# Tuning an antibody against a GIY-YIG nuclease

The target was a GIY-YIG nuclease family protein from a Dehalococcoidia bacterium, possibly a single domain of it.

Target sequence, whose residues appear below without a chain label: MANVRGTYALLLILEKETAITVGKLANCSFPPGHYLYVGSALGGLPSRLRRHLRGGKRLHWHIDYLRQEAKVVEVWYLVSDERVECRWYQAAAAMPQAQVLLTGFGSTGCGCHSHLLYFASTPTFEAFRRQLGEKGLDLRKMSPGGQRSWPRPEQTA

Starting antibody Fv, with its heavy chain (HC) and light chain (LC) each numbered sequentially: VH: QVQLVQSGAEVKKPGASVKVSCKASGYTFTFLEFHWVRQAPGQGLEWMGWILIGFGFTNYTQMFQGRVTMTRDTSISTAYMEVSRLRSDDTAVYYCAREENPDSDTFFFEVWGKGTTVTVSS VL: QSALTQPPSASGSPGQSVTISCTGTSSGTKGGNYFSWYQQHPGKAPKLMIYEDSKRPSGVPDRFSGSKSGNTASLTVSGLQAEDEADYYCSSNLDDDGVVFGGGTKLTVL

Predicted complex (target, then binder):
Amino acid sequence: MANVRGTYALLLILEKETAITVGKLANCSFPPGHYLYVGSALGGLPSRLRRHLRGGKRLHWHIDYLRQEAKVVEVWYLVSDERVECRWYQAAAAMPQAQVLLTGFGSTGCGCHSHLLYFASTPTFEAFRRQLGEKGLDLRKMSPGGQRSWPRPEQTA
Amino acid sequence: QVQLVQSGAEVKKPGASVKVSCKASGYTFTFLEFHWVRQAPGQGLEWMGWILIGFGFTNYTQMFQGRVTMTRDTSISTAYMEVSRLRSDDTAVYYCAREENPDSDTFFFEVWGKGTTVTVSS
Amino acid sequence: QSALTQPPSASGSPGQSVTISCTGTSSGTKGGNYFSWYQQHPGKAPKLMIYEDSKRPSGVPDRFSGSKSGNTASLTVSGLQAEDEADYYCSSNLDDDGVVFGGGTKLTVL
């Protein structure tokens, strides 16, 4: 069965200012607010999102350290074989009040400065979708308590 | 001490639906996905799918796509599995199962329910 | 269902060792496919005996051991006892984040 590949963003809330050591990258204070993390699911969206959304304490990626303190409240994703992670970052960075607090967060292997953006007020799915333009037409979102099965490429077969 | 307590045996007619419940006791209901596995009489184990409890993502095997629905009610720590348009060959014991260790990237089922027998006959 | 092939039966006498094989086709890895093994007595739910190829859960005797070479996993039961008579299933992950079980091996203790 073919992998379901794509690009995703995790929307997180940090309730209070929190000092976090992010692996070997940084030890700094994170302000309260919303964080948008952009990632690529080369190994498949189901396994990657399951990894981020389950209650594991394994610390491998920079996002794992933030996830210990912040709560994922929405997932935005696009099923596609196209590698568009940096485009997603650029779209998110163009949203109102977007800030880069930590250069190098999650950007190993691409040319982006960071894959994490901070927002003092809630960034919205619709605003992000507008920034993506035509590429955002099939963008999906998921919140806790929802219901979504993964599409299978050959389900019609 | 995670325990999975399943609902009782069901007898159904072809064309009906069945909904099996699996109540977890323990403190980590929302941390992990729940899996459903069935076993027809005299046959091996057949994986049906999983649901990631918190967000509600589901992953069904192709054979059950369109006929199975996995849901949950987090307020009572209960997962559900429903099979619609039942056929006689859906007669099986249906198990819920999960792992206890959330840090593994691979599935292994350390905790199993005792099974729910579903009999489909006219 | 199964991309995992097990022999349908195996047997041994008390005190002997028996090895059950499980051969699969790997269609890519996310750092390697791990195998698990389950024991099932009649009328009972399966019990995890081996996970991640060779690890034993707490309470499983060390006479149960697992190994892997390529796409073939092996469960070895040494010092066979009467209560080891059961069905044994291997399991592994699929590329689509699904699960597959082998067809099962009935172990008879003579």

Every structure and outcome here came from computer prediction, and none was measured at the bench.

Trial 1. The swaps were HC F31→W + F57→Q + N59→E + D103→Q. HC F31 lay against G55, HC N59 had no lasting contact, and HC D103 hydrogen-bonded to the backbone of K57 and R58. HC F57, in CDR-H2, nestled among L49, L53, Y77, M142, R148 and W150. Predicted binding was much weaker than for the starting design, and no reliable pose emerged. Putting polar glutamine into that largely hydrophobic patch was a plausible cause, though the swaps could not be separated.

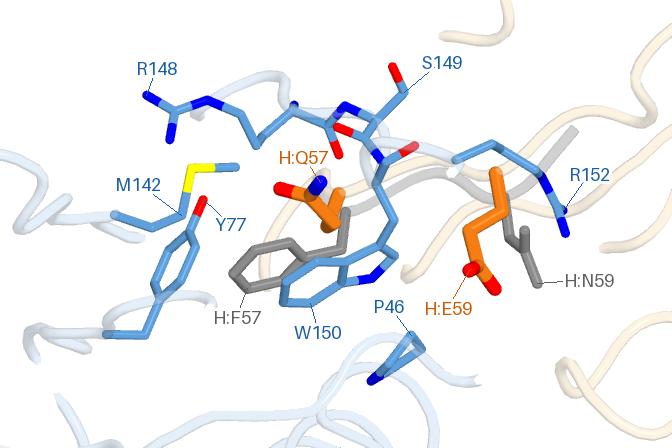
HC F57→Q + N59→E laid onto the earlier pose near Y77, M142 and W150, with old side chains gray, new ones orange and target residues blue. Each close-up shows one of several predicted models, with close polar atoms joined by dashes; some don't hold up in repeat predictions, and the text doesn't count them.

Trial 2. Next came HC T58→S + LC D97→E. The threonine hydrogen-bonded to the backbone of R148, while the aspartate, in CDR-L3, touched S47 and formed a salt bridge with R50. The pair was predicted to be harmful. Serine only grazed Q147 and R148, and glutamate rested against P46 instead of pairing with R50. Both swaps preserved the functional group but lost its bond, suggesting that side-chain shape and reach mattered too.

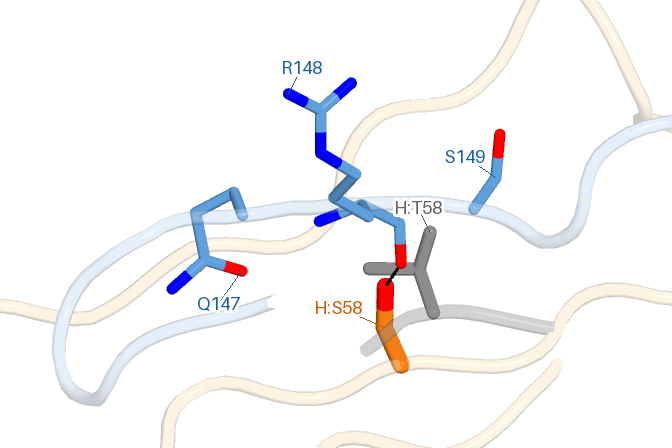
HC T58→S beside Q147, R148 and S149.

Trial 3. HC E33→K reversed the charge of a CDR-H1 residue that only brushed R50 and R54. This single swap was predicted to destabilize the complex severely, and it left no trustworthy pose. Lysine probably repelled the two arginines. Charge acts over a distance, so even a residue with little direct contact can matter.

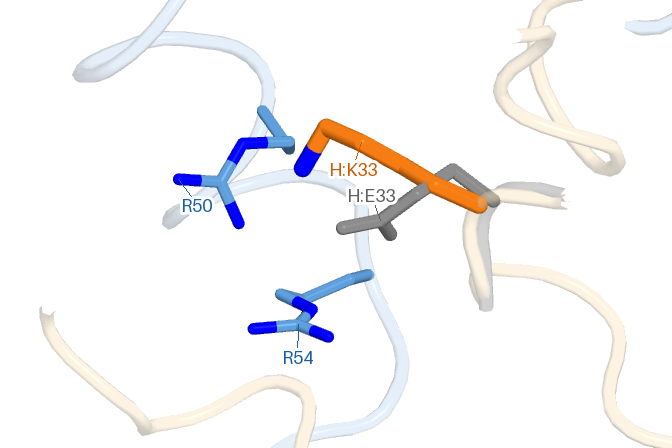
HC E33→K laid onto the earlier pose, with R50 and R54.

Trial 4. This trial combined HC T58→V + N59→Y + N101→D + S104→L. HC T58 bonded to the R148 backbone, and the backbone of HC S104 bonded to R54, while neither asparagine had a consistent partner. Predicted binding fell sharply, so the starting design remained the running best. Without a dependable pose, the cause stayed unclear. Valine lacks threonine's hydroxyl, but the added bulk of tyrosine or leucine could also have interfered.

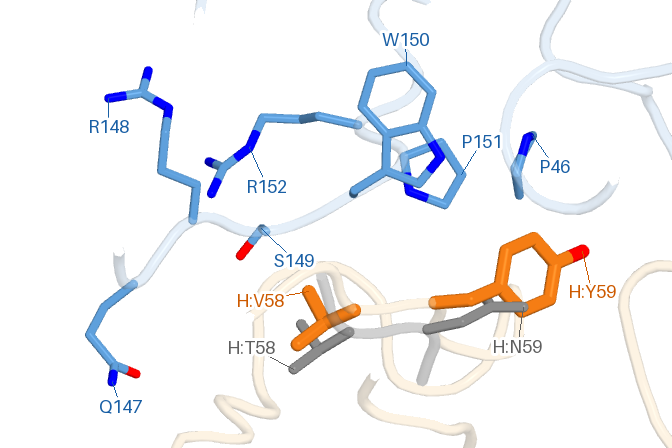
HC T58→V + N59→Y, with P46 and the stretch from Q147 to R152.

Trial 5. HC F107→D replaced a CDR-H3 ring that leaned on R50. Predicted binding was stronger, and this became the running best. The aspartate formed salt bridges with both R50 and R54, while HC W47 and N59 picked up contacts with M1. Some hydrogen bonds from HC P102 and D103 disappeared, but pairing an acid with the arginines apparently outweighed that loss.

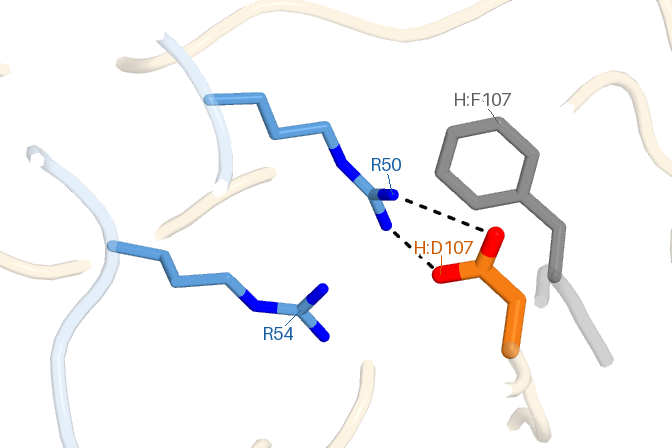
HC F107→D next to R50 and R54.

Trial 6. With HC D107 carried forward, the swaps were HC G54→L + N59→L. The glycine made a backbone-to-backbone hydrogen bond with G145, and the asparagine now touched M1, P46 and W150. The change was predicted to destabilize the complex. The antibody adopted a different pose, with HC L54 against M142 and P144 and HC L59 just reaching N3. Glycine may have allowed a close backbone approach that leucine obstructed, although neither swap was tested alone.

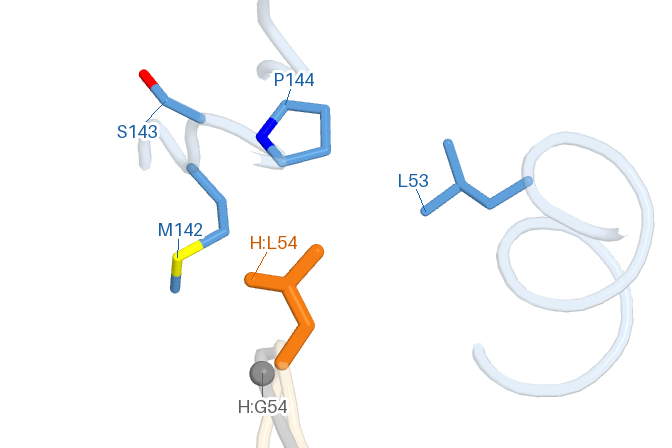
HC G54→L, with the old binder laid onto the new pose, near L53, M142, S143 and P144.

Trial 7. HC T58→A trimmed a residue that held R148 through both side chain and backbone, and whose backbone also bonded to W150. Predicted binding was weaker than for the running best. Alanine kept only faint contact with those residues, and the nearby backbone bond between HC F55 and G146 vanished. In this version of CDR-H2, threonine seemed to help hold the target's loop in place.

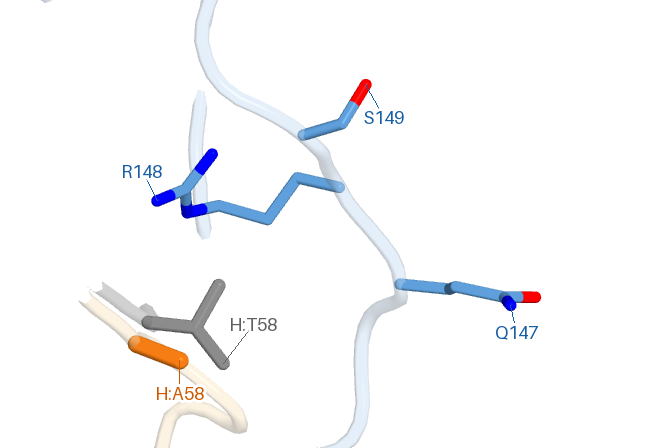
HC T58→A alongside Q147, R148 and S149.

Trial 8. The swaps were HC F31→W + W50→Y + L52→M + F57→I. HC F31 skimmed G55, HC W50 touched P46 and R50, HC L52 touched R50 and L53, and HC F57 filled its hydrophobic patch. Together they were predicted to be harmless but no help, and were not kept. HC W31 reached R67, HC Y50 hydrogen-bonded to W150, and HC M52 added R54 and W150. HC I57 kept only M142, R148 and W150. Gains and losses may have cancelled, and an aromatic ring at HC 57 appeared dispensable in this company.

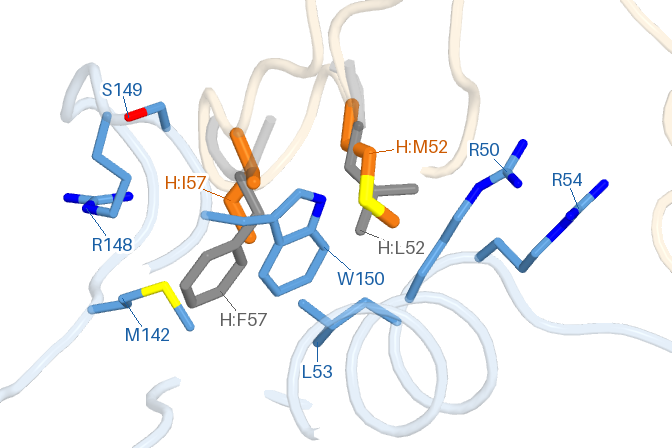
HC F57→I + L52→M among R50, L53, R54, M142, R148 and W150.

Trial 9. HC D103→K reversed a charge in CDR-H3, where the aspartate bonded to G56 and R58 through its backbone. Predicted binding was essentially unchanged, and the running best stood. Lysine retained the backbone bond to R58. Unlike HC 33, this position tolerated a positive charge, probably because its bonds did not depend on the acidic side chain.

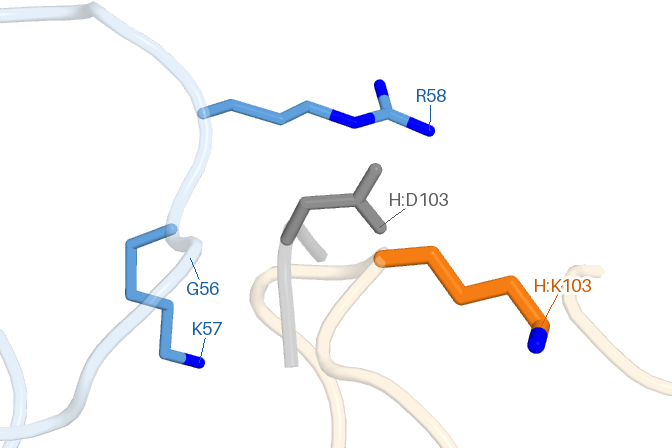
HC D103→K with G56, K57 and R58.

Trial 10. HC G54→L + F55→I + F57→D + T58→I rewrote much of CDR-H2. HC G54 and T58 hydrogen-bonded to G145 and R148, respectively. HC F55 sat in a pocket lined by L53, V72 to V75 and M142 to P144, beside the patch occupied by HC F57. The set was predicted to be very harmful, and no convincing pose was found. Shrinking the pocket residue and placing a charge among hydrophobic neighbors were both likely liabilities.

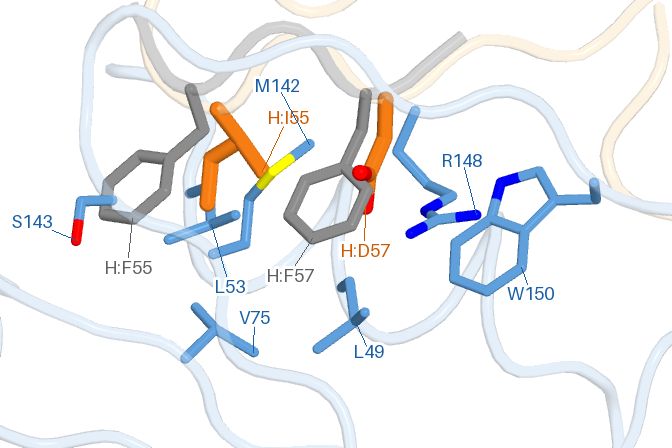
HC F55→I + F57→D laid onto the earlier pose, near L49, L53, V75, M142 and W150.

Trial 11. This trial made HC L52→R + F55→L + F57→L + P102→L. HC L52 contacted R50 and L53, the phenylalanines occupied their adjoining hydrophobic sites, and HC P102 lay against R54. Predicted binding was far weaker, with no pose firm enough to interpret. The new arginine may have repelled R50, and leucine may have underfilled the HC 55 pocket, but neither idea was tested separately.

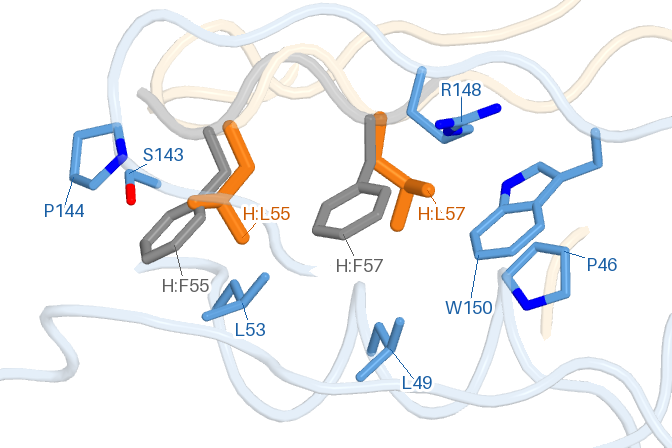
HC F55→L + F57→L laid onto the earlier pose, near L49, L53, P144 and W150.

Trial 12. The swaps were HC F34→I + F55→W + F57→I + T58→A. HC F34 had no regular contact with the target, the other two phenylalanines held the hydrophobic sites, and HC T58 bonded to R148 and W150. The combination was predicted to stabilize the complex and became the running best. Tryptophan kept most of the pocket contacts, HC I57 touched M142 and W150, HC A58 grazed W150, and HC I34 made no stable contact. The contacts alone did not explain the gain. Perhaps the larger ring filled the pocket better and suited smaller neighbors, since HC T58→A had been predicted to hurt on its own.

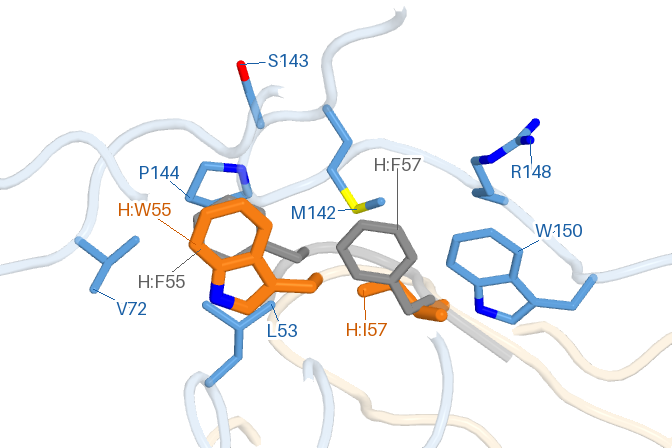
HC F55→W + F57→I among L53, V72, M142, P144 and W150.

Trial 13. HC F31→D + D103→A was tried on that new background. HC F31 touched G55 and shared a backbone bond with it, while HC D103 touched K57 and bonded to its backbone. The pair was predicted to be neutral and was not carried forward. HC D31 had no persistent partner, and HC A103 settled against G56. Neither original side chain seemed essential, and an extra acid without a partner apparently offered little.

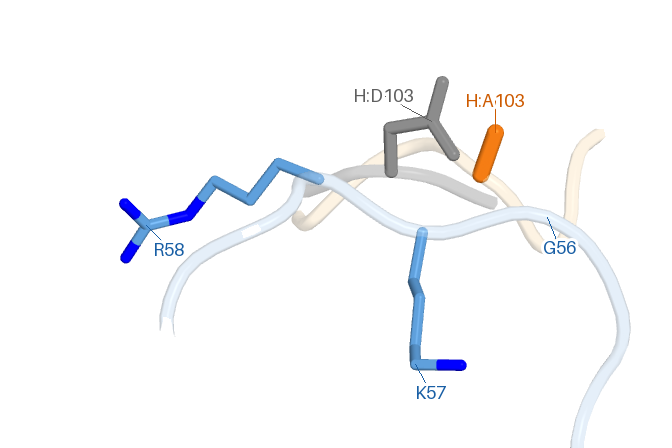
HC D103→A near G56, K57 and R58.

Trial 14. The swaps were HC D103→Q + LC G98→D. The aspartate still held the K57 backbone, and the glycine, in CDR-L3, made only glancing contact with M1. Predicted binding was much stronger, making this the running best. LC D98 formed a salt bridge with R152, and HC N59 gained hydrogen bonds to N3 and R152, while HC Q103 merely brushed K57, R58 and L59. The new pairing with R152 was the likelier explanation, given how tolerant HC 103 had been, but the two swaps were never separated.

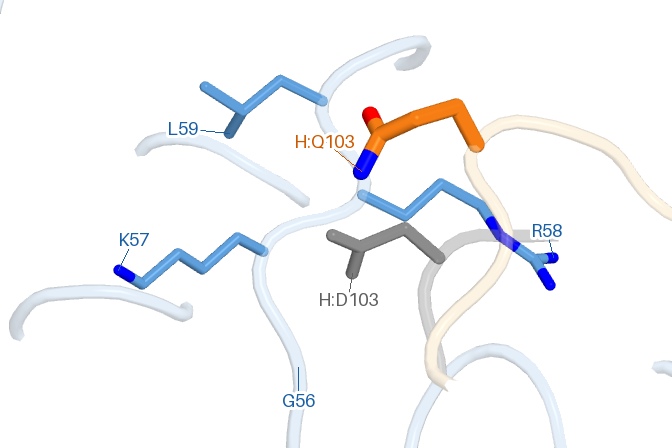
HC D103→Q beside G56, K57, R58 and L59.

The design from trial 14 was the best overall, with a confidently modelled interface and far stronger predicted binding than the start. It carried HC F34→I + F55→W + F57→I + T58→A + D103→Q + F107→D, along with LC G98→D.

Final sequence: VH: QVQLVQSGAEVKKPGASVKVSCKASGYTFTFLEIHWVRQAPGQGLEWMGWILIGWGIANYTQMFQGRVTMTRDTSISTAYMEVSRLRSDDTAVYYCAREENPQSDTDFFEVWGKGTTVTVSS VL: QSALTQPPSASGSPGQSVTISCTGTSSGTKGGNYFSWYQQHPGKAPKLMIYEDSKRPSGVPDRFSGSKSGNTASLTVSGLQAEDEADYYCSSNLDDDDVVFGGGTKLTVL

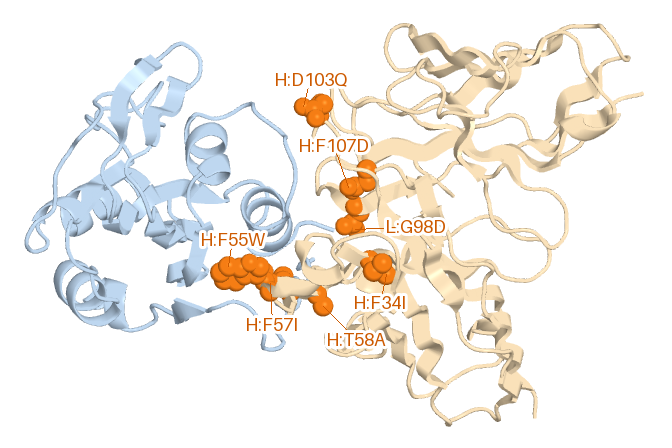
The whole final complex, with the target pale blue, the binder pale orange and side chains that differ from the start as orange spheres.

Against this target, the predictions favored a hydrophobic CDR-H2 anchor accompanied by well-placed acids. The anchor was a large aromatic at HC 55, in the pocket around L53, V72, V75 and M142, with phenylalanine or isoleucine at HC 57 against W150. Glycine at HC 54 accompanied close backbone bonding to the target's G145 to R148 loop. HC 58 favored threonine, although alanine was accommodated alongside HC W55 and I57.

The acids in the best design faced arginines: HC E33, E99 and D107 at R50 and R54, HC D105 at R58, and LC D96 and D98 at R152. Of these, only HC 33 and 107 were tested by single swaps. HC 103 accepted varied side chains, and HC 31 also looked permissive. The predictions argued most directly against positive charge near R50 and R54. With less certainty, because those swaps came in groups, they also disfavored bulk at HC 54, a smaller aliphatic side chain at HC 55, and a polar or charged one at HC 57.